Biochemist: Which surface of the target does this minibinder cover? The target is a salivary lipocalin from Triatominae, and the binder has 64 residues.

Target: MKTCIALTFVGILTCAYAKHVTSGNCEEPNEDKMKNFDHTKLFKGTWYVSHVKKVPSPNVCHNFTVNQKDGKYIFGLGKEGNVNKVDCTAKKKETNLKKLTFNCISDNNVAFQSVYIVLGTDYDDYAVFYNCATLFGRKADNYVVIRRESGNEEIPEEAKGLTDNLNLNKCSEIKKRKAV

Starting binder: NKAYEQALNIVFMIRYLEGDPAFSLELSEDEQIALAKKYAEENPDYRELLKEIYEKKKKEYGEQ

A model of the two together, with the target as the first chain:
């Protein structure tokens, strides 16, 4: 069997695996006391990923845009938000819940669940959250820091208590490893 | 046929959720299926995952 095409020398990316998905259970990090939280202010506009805990592939550091239409959040890649669209509806109507369960459907009609646990945000500069998407008994989850300004990797002072114990990776460093 | 294609769409979506940029929803339906199929052929863990999903989808669609 010769499916082992050995023609590329960039094979250092092949380590991310199904081993992260054996149990399938999402984490339940402590929700902090973010008073007056409103998820309609968070899931709006363009965000740039600055840090992630897990690096399953080099592209975890993509920016994304959220558009709101007909009571749904439409997540898309890039500033236009019109690429790789995923339509998500919150399961509960309350906008102040810090644990958010979304029923999502992709453009290729695959339904999946996505949970966000928001650890902190000021809406206009940063957010820190845990996200866990589940599909067919598998999960893709991470801790993520997002910023409104591209390339800003200085964690704001008010967010350091949220991130100090997470051992996050900077997206600038992840992108450099891809170039090797 | 429909069960297998849906299993490939699910594999595609798992790769998209894991953050691989090659797995773009801008690809045509045929391109998405072809990419997921190639990935499963090249990656043993995903080959086994595809088989598992396919068997479950066959039962759901009554294709056995």
């Amino acid at each position: 069997m010769k499916t082992c095409i050995a023609l590329t020398f960039v094979g250092i990316l092949t380590c991310a695996y199904a081993k992260h998905v054996t149990s399938g259970n999402c984490e339940e990090p402590n929700e902090d006391k973010m008073k007056n939280f409103d998820h309609t202010k968070l899931f709006k506009g363009t965000w740039y990923v600055s840090h992630v805990k897990k690096v399953p592939s080099p592209n975890v550091c993509h920016n994304f845009t959220v558009n709101q239409k007909d009571g749904k959040y439409i997540f898309g890649l890039g500033k236009e938000g019109n690429v790789n669209k995923v339509d998500c509806t919150a399961k509960k109507k309350e906008t102040n819940l810090k644990k958010l369960t979304f029923n999502c459907i992709s453009d290729n009609n695959v339904a999946f669940q996505s949970v966000y646990i928001v650890l902190g945000t000021d809406y206009d500069d940063y957010a820190v959250f845990y996200n866990c998407a589940t599909l067919f008994g598998r999960k893709a989850d991470n801790y993520v820091v997002i910023r409104r300004e591209s390339g800003n990797e200085e964690i704001p002072e008010e967010a350091k208590g949220l991130t100090d114990n997470l051992n996050l990776n900077k997206c600038s460093e992840i992108k450099k490893r891809k170039a090797v | 046929n429909k069960a297998y294609e849906q299993a490939l769409n699910i594999v595609f979506m798992i790769r998209y959720l894991e953050g691989d940029p090659a797995f773009s929803l801008e690809l045509s339906e045929d391109e998405q299926i072809a990419l997921a199929k190639k990935y499963a052929e090249e990656n043993p863990d995903y080959r086994e995952l595809l088989k598992e999903i396919y068997e479950k989808k066959k039962k759901e669609y009554g294709e056995q």

Structural biologist: It covers several strands and neighboring loops, including the target's Val110, Phe112, Leu135 and Phe136. Every structure and binding outcome we discuss is a computational prediction, not a measurement. Residues are the binder's unless we assign them to the target.

Biochemist: What does Gln6Arg/Tyr16Met do in the first round?

Structural biologist: Both sit in helix 1, where Gln6 grazes the target's Asn109 and Val110 and Tyr16 has no consistent partner. Predicted affinity is essentially unchanged, so the starting design remains the current lead. Arg6 skims target Asn109 and Met16 stays unengaged. Glu18 and Leu25 gain contacts with target Val21 and Asn108, respectively, without evident benefit.

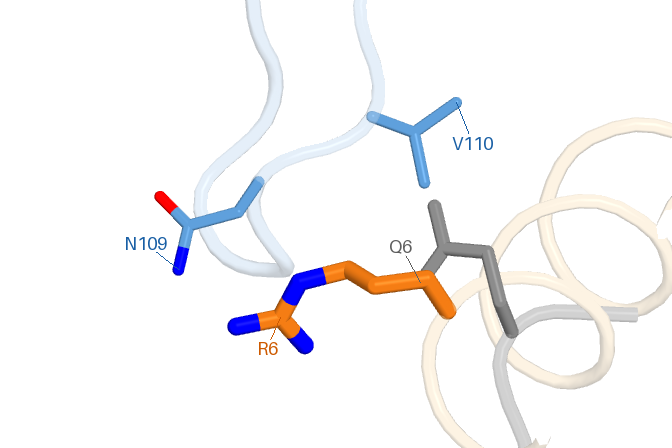
Gln6Arg near target Asn109 and Val110, with the old side chain gray, the new one orange and target residues blue. Throughout, dashed lines are the polar contacts of just the one model drawn; some don't hold up in repeat predictions, and the text doesn't count them.

Biochemist: And Glu18Gly?

Structural biologist: Glu18, in helix 1, brushes the target's Pro56, Arg138 and Ala140. The calculation strongly disfavors the mutation and gives no reliable placement. Such light contacts hardly explain that, though glycine may loosen the helix.

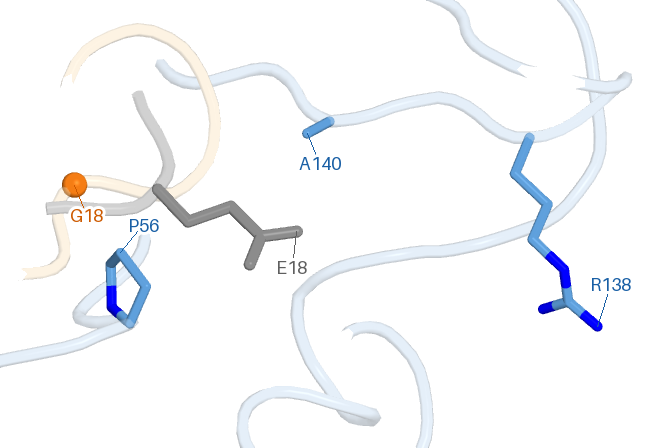
Glu18Gly with target Pro56, Arg138 and Ala140.

Biochemist: What about Asp20Gln/Ile53Trp?

Structural biologist: Loop residue Asp20 has no regular target contact, while Ile53 in helix 3 rests against the target's Phe136. Predicted binding is far weaker, and the complex becomes uncertain. Tryptophan may be too bulky, but either mutation could be responsible.

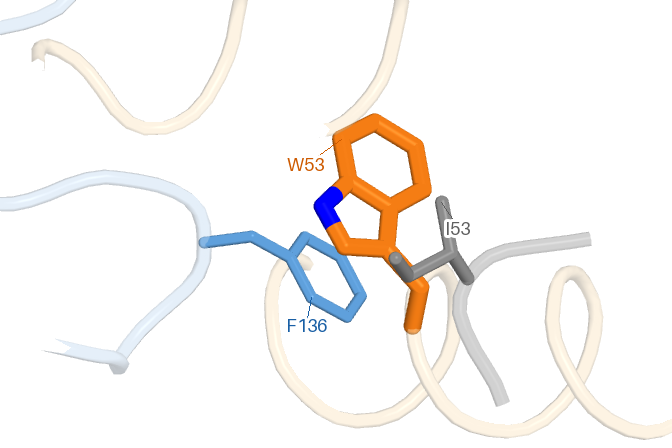
Ile53Trp beside target Phe136.

Biochemist: How does Glu26Asn fare?

Structural biologist: Glu26, in the loop, hydrogen-bonds through its backbone to the target's Asn84. Predicted affinity increases, making this the current lead. Asn26 hydrogen-bonds to target Lys85, so a shorter, neutral polar group may fit better.

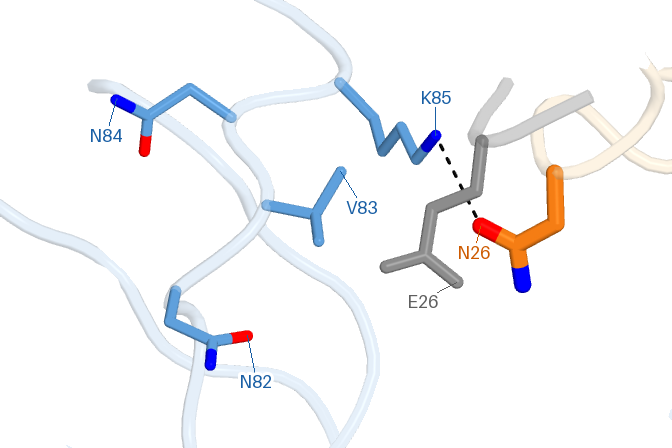
Glu26Asn near target Asn84 and Lys85.

Biochemist: What happens with Gln32Glu?

Structural biologist: Gln32 in helix 2 hydrogen-bonds to the target's Asn108. Predicted affinity decreases sharply, with no dependable pose. Glutamate has a similar shape but adds charge and loses the amide's hydrogen-bond donor, which may spoil that pairing.

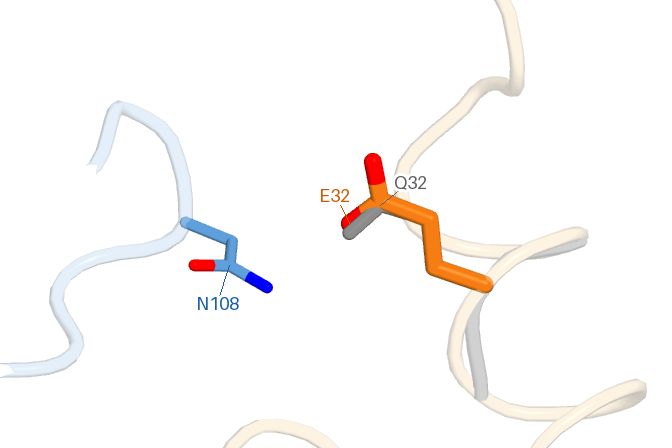
Gln32Glu beside target Asn108.

Biochemist: And Tyr46Leu/Lys56Glu, in helix 3?

Structural biologist: Tyr46 lies against the target's Arg138 and hydrogen-bonds to it, and Lys56 leans on target Phe136. Predicted binding is much weaker, and the binder cannot be placed confidently. Leucine lacks the ring and hydroxyl, and glutamate reverses a charge, but this round cannot separate the effects.

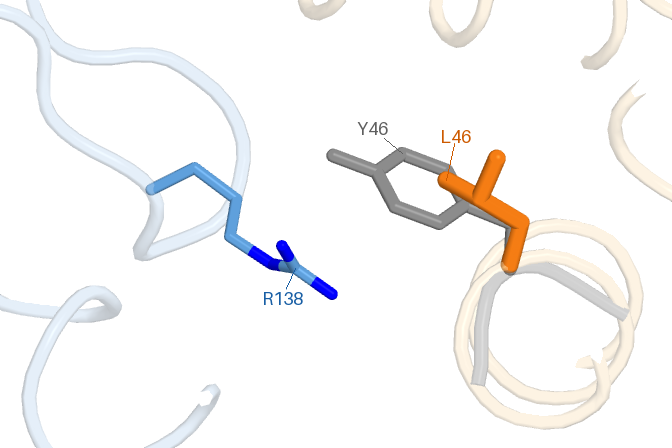
Tyr46Leu beside target Arg138.

Biochemist: What does Ile53Lys do?

Structural biologist: It replaces the isoleucine against the target's Phe136. Predicted affinity is far lower, without a trustworthy complex. Alongside the tryptophan variant, this suggests the site suits a moderately sized hydrophobic side chain.

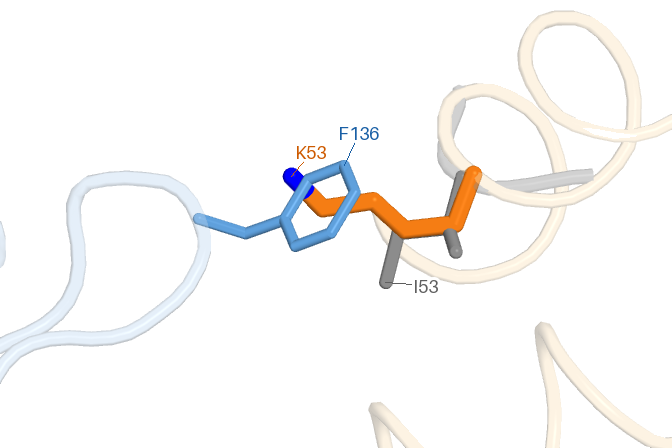
Ile53Lys beside target Phe136.

Biochemist: How about Gly19Arg?

Structural biologist: This loop glycine hydrogen-bonds through its backbone to the target's Ser57. Arginine is heavily disfavored by the calculation, and no clear binding mode emerges. The loop may need glycine's unusual backbone freedom, or lack room for a long side chain.

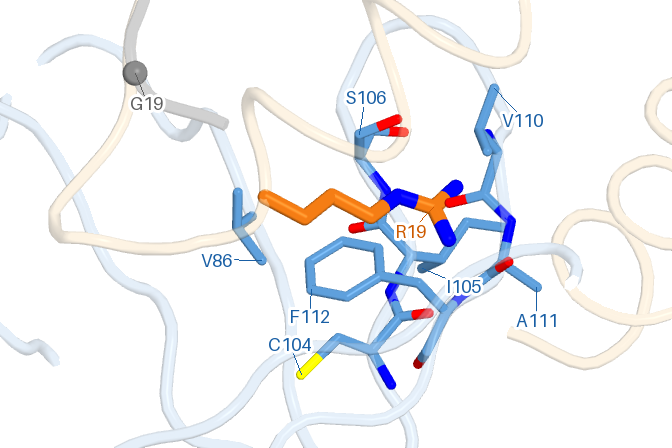
Gly19Arg with target Val86, Ser106, Val110 and Phe112.

Biochemist: And Asn9Phe?

Structural biologist: Asn9 in helix 1 only just reaches the target's Asn108 and Val110. Predicted binding is stronger, so Phe9 joins Asn26 in the current lead. The ring settles against target Asn108, probably offering a broader packing surface.

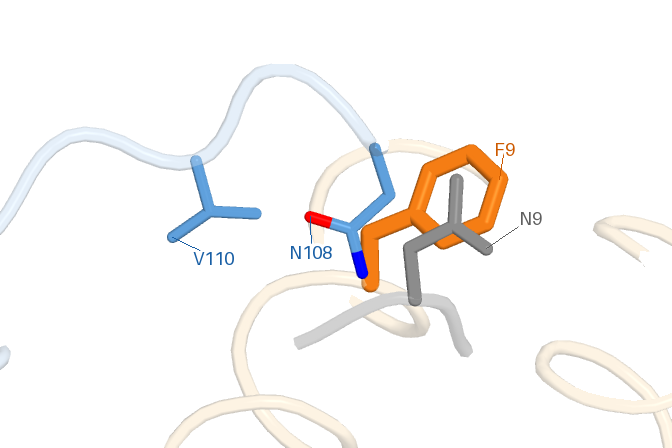
Asn9Phe near target Asn108 and Val110.

Biochemist: What does Lys56Glu do alone?

Structural biologist: It removes the lysine lying against the target's Phe136. Predicted affinity decreases greatly, leaving the pose unresolved. This mutation could therefore account for the earlier paired result, although Tyr46Leu may also be harmful. Lysine's long, positively charged chain plausibly suits an aromatic ring better than a carboxylate does.

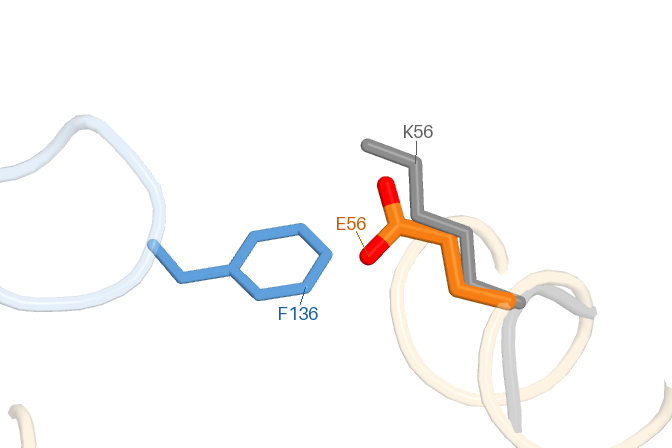
Lys56Glu beside target Phe136.

Biochemist: What about Asn26Ala?

Structural biologist: In the current lead, Asn26 merely brushes the target's Asn84. Predicted affinity is lower with alanine. Ala26 makes a backbone hydrogen bond to that same residue, but Gly19 loses its bond to target Ser57. Asparagine may help position the whole loop.

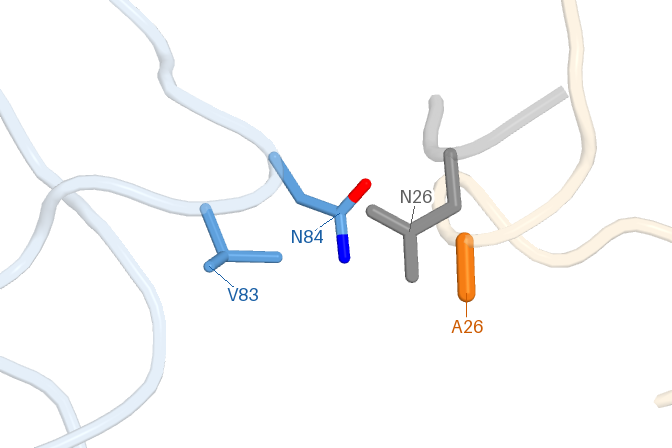
Asn26Ala near target Val83 and Asn84.

Biochemist: How does the round with Phe9Tyr/Ile14Leu go?

Structural biologist: In helix 1, Phe9 meets the target's Asn108, and Ile14 its Leu135 and Arg138. The calculation favors the pair, and both enter the current lead. Tyr9 and Leu14 keep the same partners, so the contacts neither explain the gain nor show which mutation supplies it.

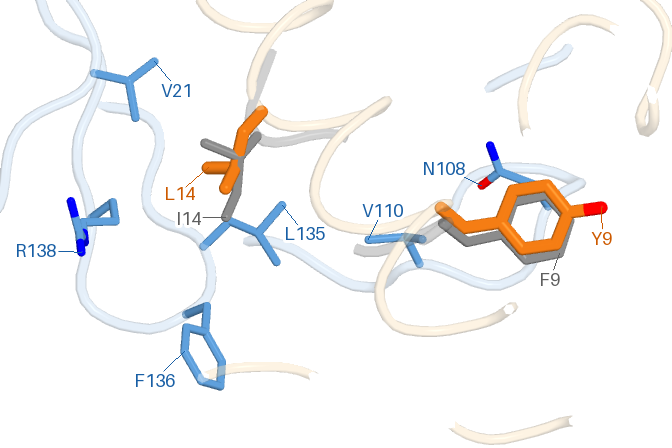
Phe9Tyr/Ile14Leu with target Asn108, Leu135 and Arg138.

Biochemist: And Glu52Ala?

Structural biologist: Glu52 in helix 3 also lies against the target's Phe136. Predicted binding is weaker. Alanine scarcely reaches the ring, suggesting that glutamate's longer chain provides useful packing.

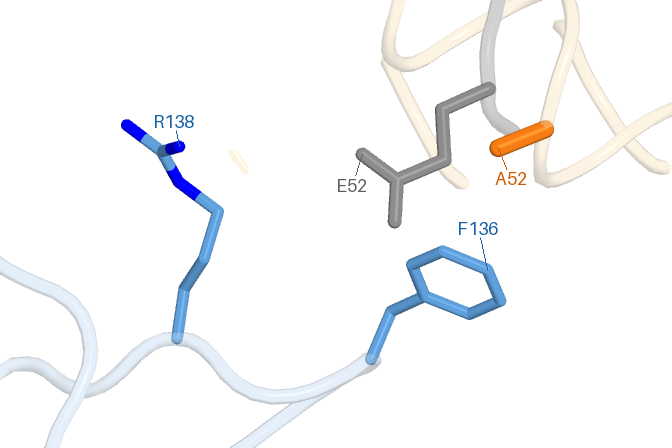
Glu52Ala near target Phe136 and Arg138.

Biochemist: What happens with Leu14Ala?

Structural biologist: Leu14 sits against the target's Leu135 and Arg138. Predicted affinity is much lower. Ala14 keeps only a glancing contact with target Leu135, and the binder shifts, probably because it loses hydrophobic bulk that seats helix 1.

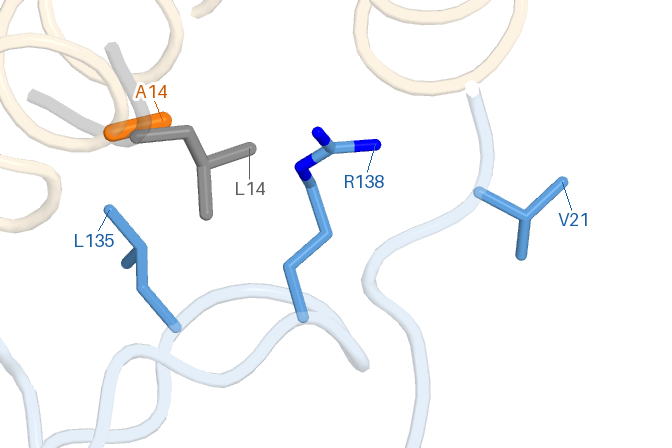
Leu14Ala with target Val21, Leu135 and Arg138.

Biochemist: What about Tyr9Lys/Tyr16Ala?

Structural biologist: Tyr9 rests on the target's Asn108, while Tyr16 now grazes its Leu77 and Val86. Predicted affinity decreases steeply. Lys9 only skims target Asn108 and Val110, and Ala16 has no lasting contact. The binder moves, bringing Met13 against target Leu135 and Leu25 against target Asn84. Losing either ring, or both, may unseat it.

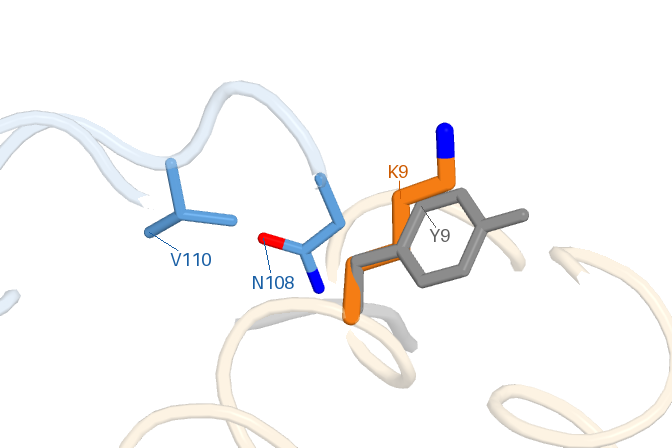
Tyr9Lys near target Asn108 and Val110.

Biochemist: And Pro21Glu?

Structural biologist: Pro21, in the loop, touches the target's Ser57. Predicted binding is far weaker, with no convincing arrangement of the two proteins. Proline's rigidity may hold the loop in a suitable shape.

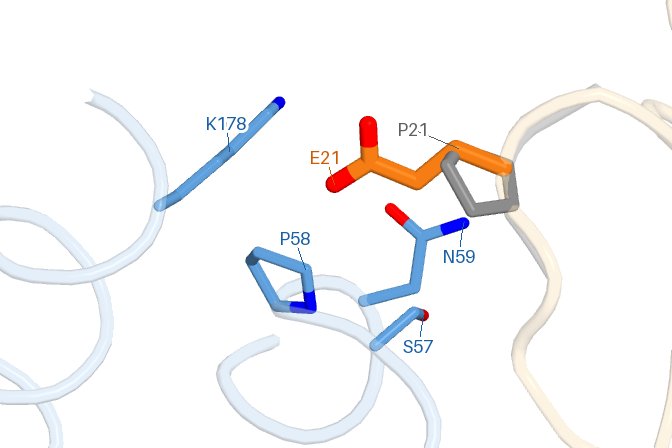
Pro21Glu near target Ser57, Pro58 and Asn59.

Biochemist: How does Tyr16Trp/Glu18Asp fare?

Structural biologist: Tyr16 lightly contacts the target's Leu77 and Val86, and Glu18 now lies against its His20 and Val21. Predicted affinity is higher, and this becomes the current lead. Trp16 packs properly against the residues tyrosine only grazes, while Asp18 keeps glutamate's partners and hydrogen-bonds to their backbone. Elsewhere, Asn26 gains contact with target Glu80, and Leu17 loses target Phe112 and Ala133. The larger ring and shorter acid may both help, but neither is tested alone.

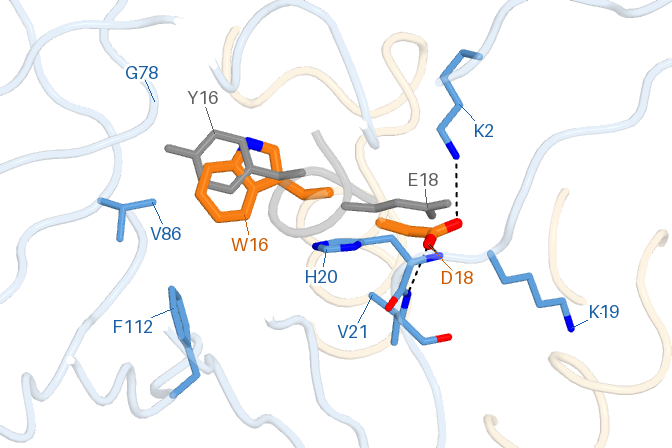
Tyr16Trp/Glu18Asp with target His20, Val21 and Val86.

Biochemist: Which design is best overall?

Structural biologist: That one, carrying Asn9Tyr/Ile14Leu/Tyr16Trp/Glu18Asp/Glu26Asn. Its predicted binding is far stronger than the starting design's, and its interface is modelled confidently.

Final binder: NKAYEQALYIVFMLRWLDGDPAFSLNLSEDEQIALAKKYAEENPDYRELLKEIYEKKKKEYGEQ

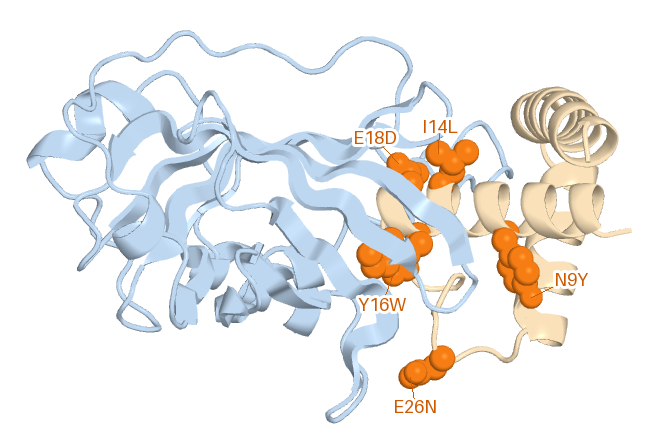
The final complex, with the target pale blue, the binder pale orange and side chains that differ from the start as orange spheres.

Biochemist: So what does this target want from a binder?

Structural biologist: The predictions favor a substantial hydrophobic face on helix 1. Ile10, Met13, Leu14 and Leu17 cover the patch around the target's Val110 and Leu135, though of these only position 14 is varied. An aromatic ring at position 9 suits target Asn108. Trp16, against target Leu77 and Val86, is favored together with Asp18, which bonds to the target backbone at His20 and Val21.

On helix 3, Leu49, Glu52, Ile53 and Lys56 surround the target's Phe136, and the calculation prefers keeping the long side chains at 52 and 56 and the isoleucine at 53. Neutral amides are favored at 26 and 32, which hydrogen-bond to target Glu80 and Asn108 in the final model. Asp45 also forms a salt bridge with target Lys19, though its contribution is untested.

The predictions argue against shrinking positions 14, 26 or 52 to alanine, putting glycine at 18, placing glutamate at 32 or 56 or lysine at 53, and exchanging the loop's Gly19 or Pro21 for the charged residues tried here.